The target is an HTH arsR-type domain-containing protein from Pseudomonadota.

Target sequence: MKSSHPPPPVELDIDAMRENADQAASLLKVLANGQRLRILCLLLGGERSVSDLHASMTLSQSALSQHLARLRQDGLVTTRREAQTIYYALTPGPALQVIEALHGIYCAPATGDDCSAIG

Starting nanobody binder, numbered sequentially along the chain: EVQLLESGGGEVQPGGSLRLSCAASGFTFSDKAMSWYRQAPGKQREWVSTILTDGRTLYAESVKGRFTISRDNAKNTLYLQMSSLRAEDTAVYYCATVITPSRGGKGLLKMYWGQGTLVTVKP

In silico complex, binder last:
């Protein structure tokens, strides 16, 4: 069983590094907001309706809606409808790993919906 | 019980095409965002693409314009159409989704993975 390989030779591909850095920076800009991080942390504990999210935050309805729209636009959350209720849930993707890391740093040991240290 | 089964991998020459499939069961498929990840030998598993419940698609920069994710909710199947394949696309490809426990809504969500399907792009 092979256990490891030496790392490949370092070859600078400036264009690839620039593209990856731009994509990472764009993600970090979405996450650089305490209220959006709190929303994402709440969703680590499961999908939630807009009413549930609003009850857990000290935001106006319009401010919450704006944050949710931004998260939806960038694909960090997805929605499903059940009867008249819209539920928000985290999507799989690169943001999830970052959110889990931040949760582990600031909220250990945590349940996912009690992470008051973020935001 | 959640099950994800990938298929469609194989060997292909550079510039070639392959279509991967992922058969899903044990959850309401149309309610979940679905993703493809890949892991090359000796590297960390990396995100490739996600399709949202409303049909929007997202791609890693390295695959934009070459890969197309799609889903068929009637067949509970996720697809990845890969074209213009390159040596660096050689990896085991995994189908994935995120599901939370239904009871109480407490606890951290769980990432579910398939067993993977190997794609080899010959040099």
């Amino acid at each position: 069983m092979k256990s490891s390989h030496p790392p490949p030779p370092v070859e600078l591909d400036i264009d690839a590094m620039r593209e990856n850095a731009d994509q990472a920076a764009s993600l970090l800009k979405v996450l650089a907001n305490g209220q959006r991080l709190r929303i994402l942390c709440l969703l680590l504990g499961g999908e939630r309706s807009v009413s549930d999210l609003h009850a857990s935050m000290t935001l106006s309805q319009s401010a919450l809606s704006q944050h949710l729209a931004r998260l939806r636009q960038d694909g960090l959350v997805t929605t499903r409808r059940e009867a008249q209720t819209i539920y928000y849930a985290l999507t799989p993707g690169p943001a999830l790993q970052v959110i889990e890391a931040l949760h582990g740093i600031y909220c250990a040991p945590a349940t996912g919906d009690d992470c008051s240290a973020i935001g | 019980e959640v099950q994800l089964l990938e298929s469609g991998g194989g060997e292909v020459q550079p510039g070639g095409s392959l279509r991967l499939s992922c058969a899903a069961s044990g959850f309401t498929f149309s309610d979940k965002a679905m993703s493809w990840y890949r892991q090359a030998p000796g590297k960390q598993r990396e995100w490739v693409s996600t399709i949202l419940t409303d049909g929007r698609t997202l791609y890693a920069e390295s695959v934009k314009g070459r890969f197309t994710i799609s889903r068929d909710n009637a067949k509970n199947t996720l697809y990845l159409q890969m074209s213009s394949l390159r040596a660096e696309d050689t990896a085991v490809y995994y189908c994935a989704t995120v599901i939370t426990p239904s009871r109480g809504g407490k606890g951290l969500l769980k990432m579910y993975w398939g067993q993977g399907t190997l794609v080899t792009v010959k040099p």

All structures and outcomes here are computed predictions, not measurements.

Problem 1. Should the combined binder edits V98Y, G107N and L109Y be avoided?

Solution. Yes, predicted binding drops, so the starting design stays the reference, the best so far. In its CDR3 loop, V98 rests on target P92, G107 grazes target L44 and G45, and L109 nestles against target L44, L90 and L96. The variant cannot be placed reliably; perhaps tyrosines crowd this nonpolar patch.

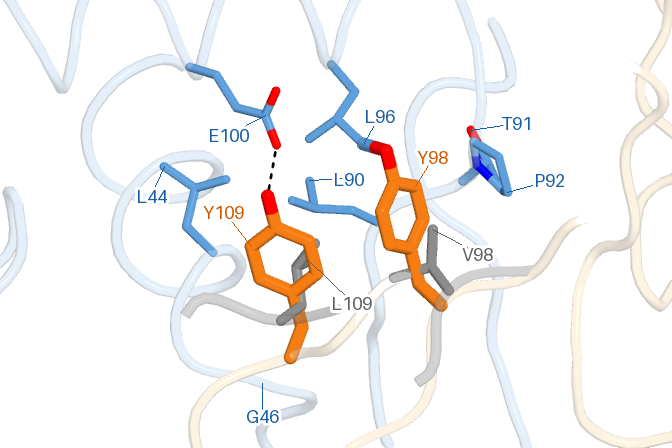
L109Y and V98Y near target L44, L90, P92 and L96, with old side chains gray, new ones orange and target residues blue. Only one of the repeated predictions is pictured each time, with dashes for its possible hydrogen bonds; the text follows the consensus of the predictions, so the two can differ.

Problem 2. Label the K106R variant as gain, loss or neutral for binding.

Solution. Neutral, as predicted, and the reference stands. In CDR3, K106 only brushes target D113, and arginine finds no lasting partner, so exchanging these positive side chains probably matters little.

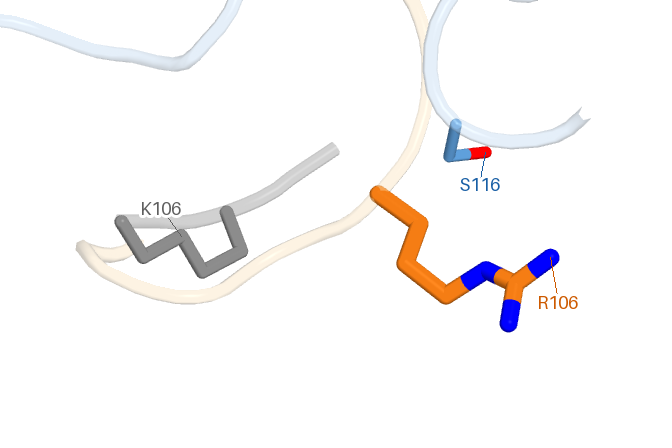
K106R near target S116, with the old binder overlaid on the new pose.

Problem 3. Tell me if S35Y compromises binding.

Solution. Yes, predicted binding is severely compromised. S35 in CDR1 sits against target P92 and hydrogen-bonds to its backbone. The variant has no dependable pose, suggesting there is no room for a ring.

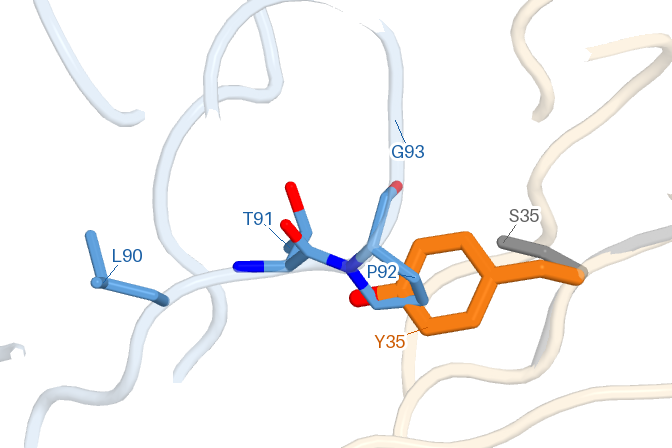
S35Y overlaid on the reference pose, near target T91, P92 and G93.

Problem 4. Should D31Q with V98D and G107S be avoided?

Solution. Yes, predicted binding drops sharply, leaving no trustworthy pose. In the reference, D31 in CDR1 meets target R80, and V98 meets target P92. Burying a charge beside that proline may be costly, though this step isolates no edit.

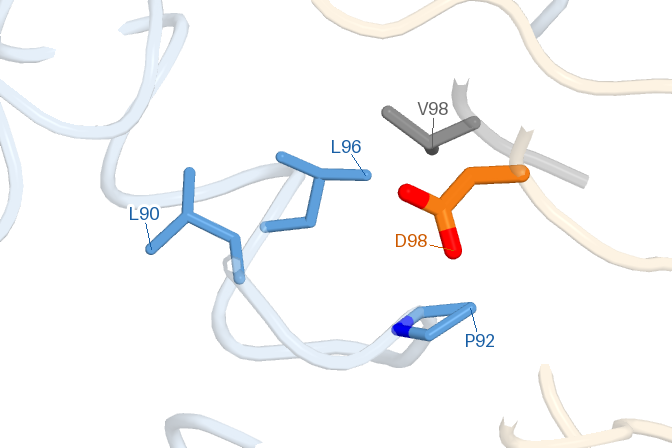
V98D beside target L90, P92 and L96.

Problem 5. Label T53Q as gain, loss or neutral.

Solution. A large predicted loss. T53 in CDR2 hydrogen-bonds to target T78 and the backbone of target T79. The variant's placement is uncertain, but glutamine is probably too long to reproduce threonine's close-range bonds.

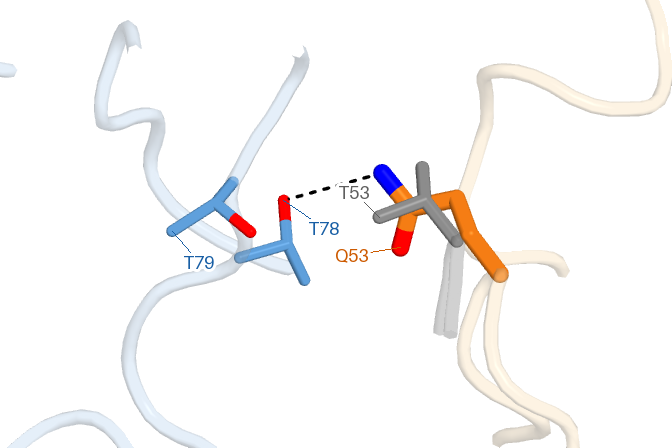
T53Q beside target T78 and T79.

Problem 6. Tell me if L58S, G107H and L108V together compromise binding.

Solution. Yes, heavily, in the prediction. In the reference, L58 in CDR2 covers target G75, and L108 in CDR3 touches target H103. Smaller side chains might give up that coverage, but without a reliable pose the cause stays open.

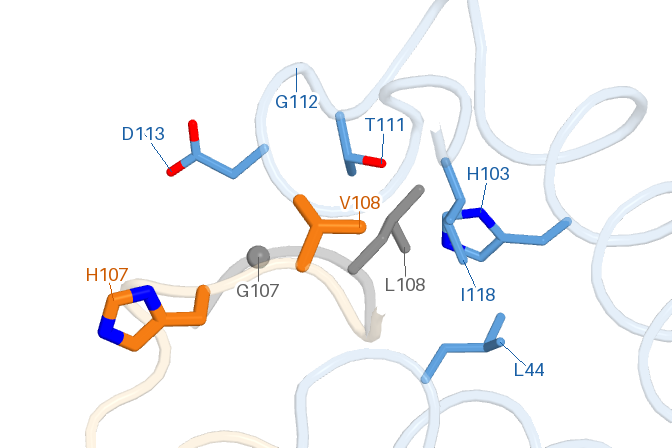
L108V and G107H near target L44, H103 and D113.

Problem 7. Should L109I be avoided?

Solution. No, it greatly boosts predicted binding and becomes the reference. I109 keeps the backbone hydrogen bond with target L44 and the packing against target L44 and L90, but leaves target L96. Binder L108 now reaches target L44, while binder S35 loses its hydrogen bond. Isoleucine branches nearer the backbone and may steady the loop; the contacts alone do not explain so large a gain.

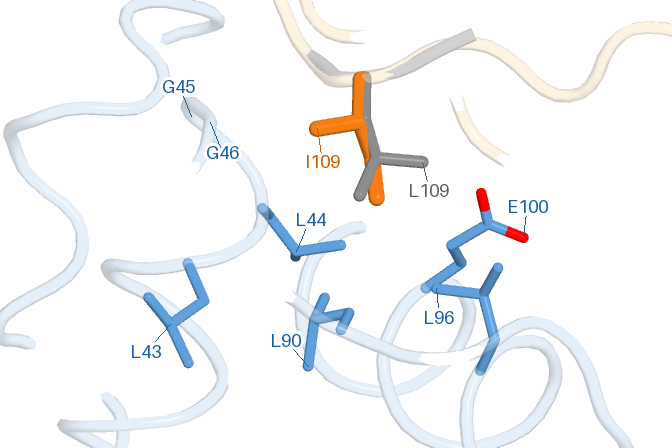
L109I among target L44, L90 and L96.

Problem 8. Label T50S with L58R as gain, loss or neutral.

Solution. A predicted loss. In CDR2, S50 keeps threonine's hydrogen bond to the target P92 backbone, and R58 skims target D74 and G75 where leucine skims G75. Binder S35 even regains its hydrogen bond, so the contacts leave the decline unexplained.

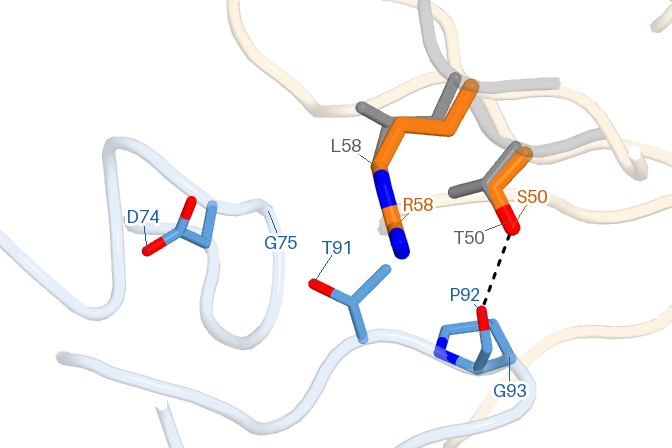
T50S and L58R near target D74, G75 and P92.

Problem 9. Tell me if D31Q, L108Y and I109L together compromise binding.

Solution. Yes, predicted binding suffers greatly. Q31 still meets target R80, Y108 loosens the contact with target L44, and L109 regains target L96. Undoing step 7 is a likely cause, though the other edits may contribute.

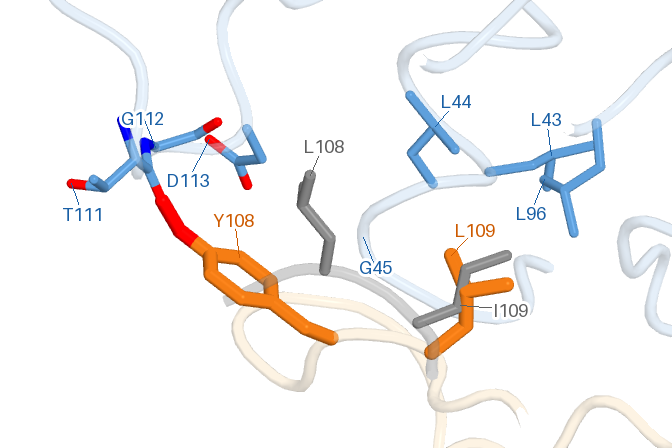
I109L and L108Y near target L44, G45 and L96.

Problem 10. Should T100S with L108P be avoided?

Solution. No, the pair boosts predicted binding and joins the reference. Both edited positions loosen their hold, 100 on target G46 and 108 on target L44, and binder I109 leaves target L90. However, binder G107 gains backbone hydrogen bonds with target G45 and G46, and binder K106 forms a salt bridge with target D52. The loop appears to reseat, perhaps helped by proline's rigidity.

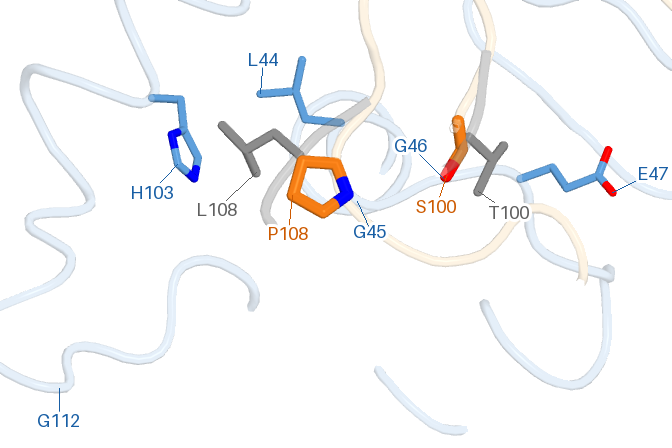
L108P and T100S along target L44, G45, G46 and E47.

Problem 11. Label A33Y with S35A as gain, loss or neutral.

Solution. A large predicted loss, with no credible pose. In the reference CDR1, A33 fits against target T78, T91 and P92, and S35 also touches that proline. Tyrosine probably overfills alanine's space, though removing the serine hydroxyl may matter too.

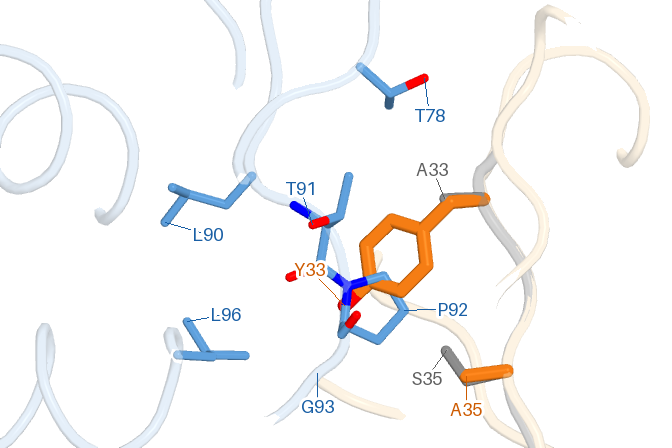
A33Y and S35A overlaid on the reference pose, near target T78, T91 and P92.

Problem 12. Tell me if S100T, G105R and M111F together compromise binding.

Solution. Yes, modelled binding is much weaker. T100 lies closer against target G46 and E47, but R105 loses glycine's backbone hydrogen bond with target E47, and F111 meets target L96 instead of P92. The binder K106 salt bridge also disappears. CDR3 may need glycine's flexibility, though these edits cannot be separated.

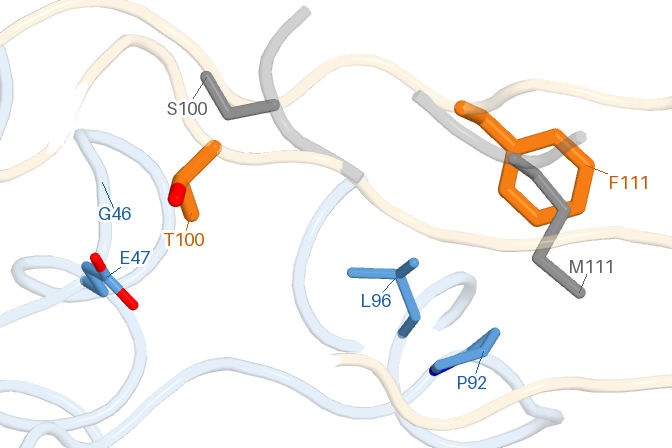
M111F and S100T near target G46, E47, P92 and L96.

Problem 13. Should S35F with S100T and I109T be avoided?

Solution. Yes, expected binding falls steeply, and the pose is unresolved. Phenylalanine may collide with target P92, echoing step 3, while threonine offers less nonpolar surface than I109 presents to target L44 and L96.

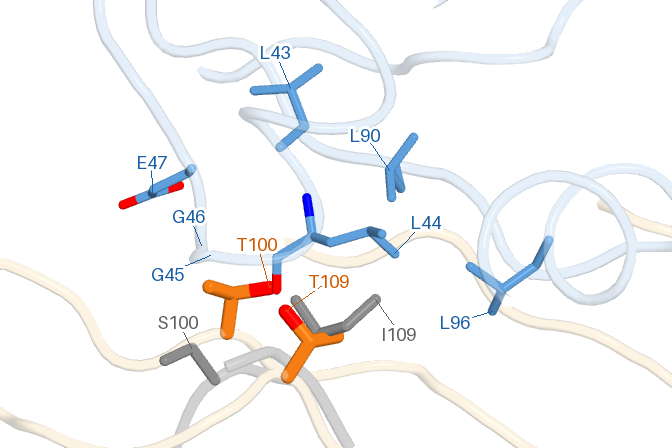
I109T and S100T overlaid on the reference pose, near target L44, G46 and L96.

Problem 14. Label A33W with G107H as gain, loss or neutral.

Solution. A large predicted loss, without a convincing pose. Tryptophan may not fit where A33 meets target T78, T91 and P92, and histidine may disturb the backbone bonds from G107 to target G45 and G46. Either could be responsible.

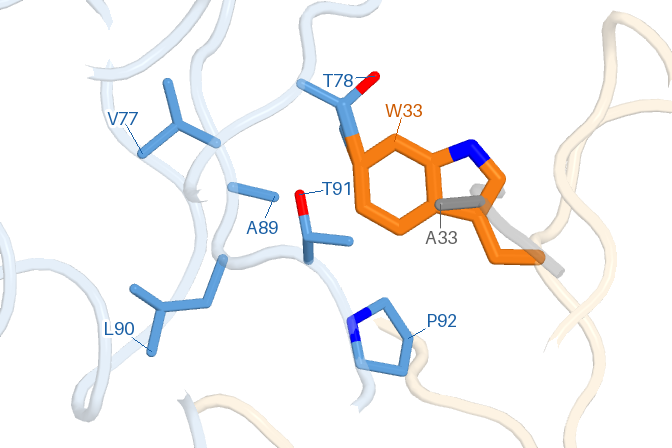
A33W beside target T78, T91 and P92.

Problem 15. Tell me if S35D with I109F compromises binding.

Solution. Yes, computed binding is far weaker, and the new contacts are uncertain. Aspartate would put a charge where S35 touches target P92, and phenylalanine may be too bulky for the seat of I109 against target L44 and L96.

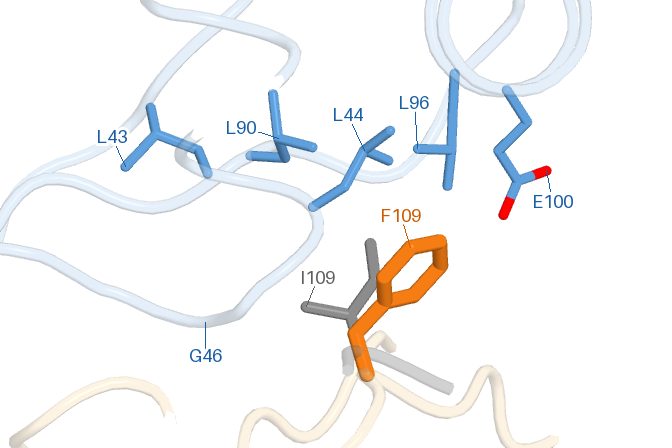
I109F overlaid on the reference pose, near target L44, L90 and L96.

Problem 16. Should R56Q with I99M and K106L be avoided?

Solution. No, predicted binding improves, and this becomes the reference. In CDR2, Q56 keeps arginine's hydrogen bond to the target R72 backbone but releases target Q73. Neither I99 nor M99 makes steady contact, and L106 trades the salt bridge for a light touch on target G45. Binder L52 gains packing against target G75 and T78, as does binder V98 against target T91. That closer fit may explain the gain, but no single edit can be credited.

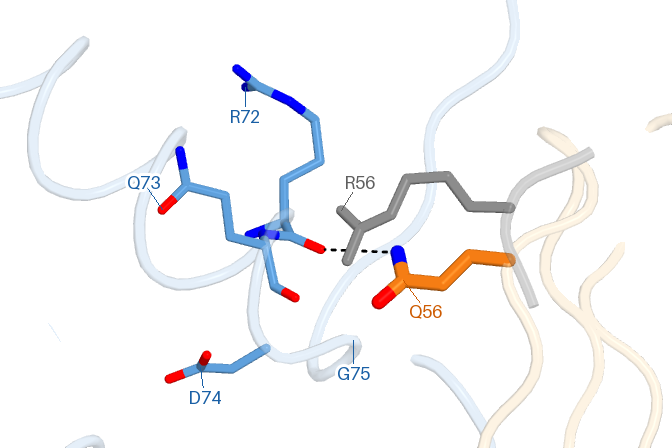
R56Q beside target R72, Q73, D74 and G75.

Problem 17. Label T97W as gain, loss or neutral.

Solution. A large predicted loss. Both side chains at this CDR3 position only graze target P92. Binder P101 gains contacts with target G46 and E47, and binder S35 recovers its hydrogen bond, but the packing gained in step 16 disappears. Tryptophan's bulk may shift how the binder sits.

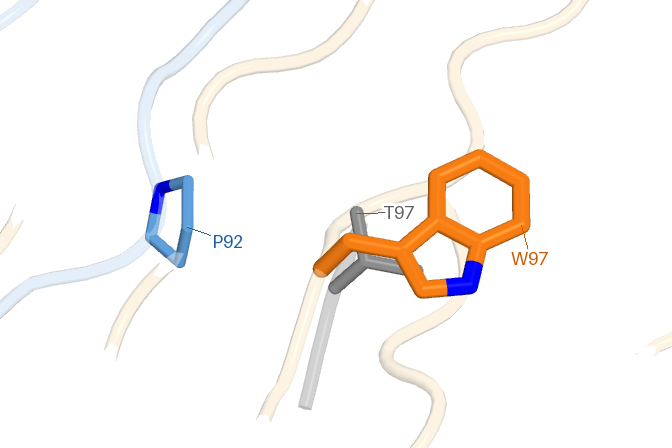
T97W beside target P92.

The best design overall comes from step 16. It carries R56Q, I99M, T100S, K106L, L108P and L109I, has a confidently modelled interface, and is predicted to bind far better than the start.

Final sequence: EVQLLESGGGEVQPGGSLRLSCAASGFTFSDKAMSWYRQAPGKQREWVSTILTDGQTLYAESVKGRFTISRDNAKNTLYLQMSSLRAEDTAVYYCATVMSPSRGGLGPIKMYWGQGTLVTVKP

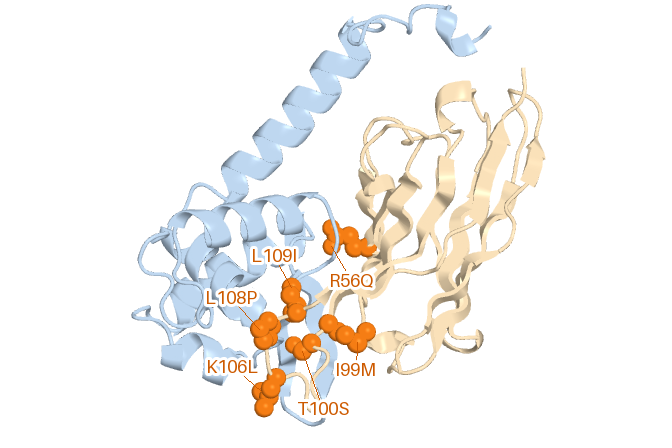
The final complex, with the target pale blue, the binder pale orange and side chains that differ from the start as orange spheres.

The predictions favor a close fit around target T91 to P94, with small residues at binder 33 and 35, valine at 98, methionine at 111, and the ring of binder W47 alongside. Binder Y37 and T50 hydrogen-bond to the target backbone here. Further out, short, polar binder T53 bonds to target T78 and T79, while the backbones of binder Y59 and E61 engage target Q23.

At target L44, L90 and L96, the predictions favor isoleucine at binder 109, the only gain traced to a single edit. Beside it, binder G107 pairs with the backbone of target G45 and G46 once S100 and P108 are present. The salt bridge from binder 106 appears dispensable.

They disfavor tyrosine at binder 35, glutamine at 53 and tryptophan at 97. Combined edits also argue, less directly, against aromatic rings at binder 33, 98, 109 or 111, and against negative charge facing target P92.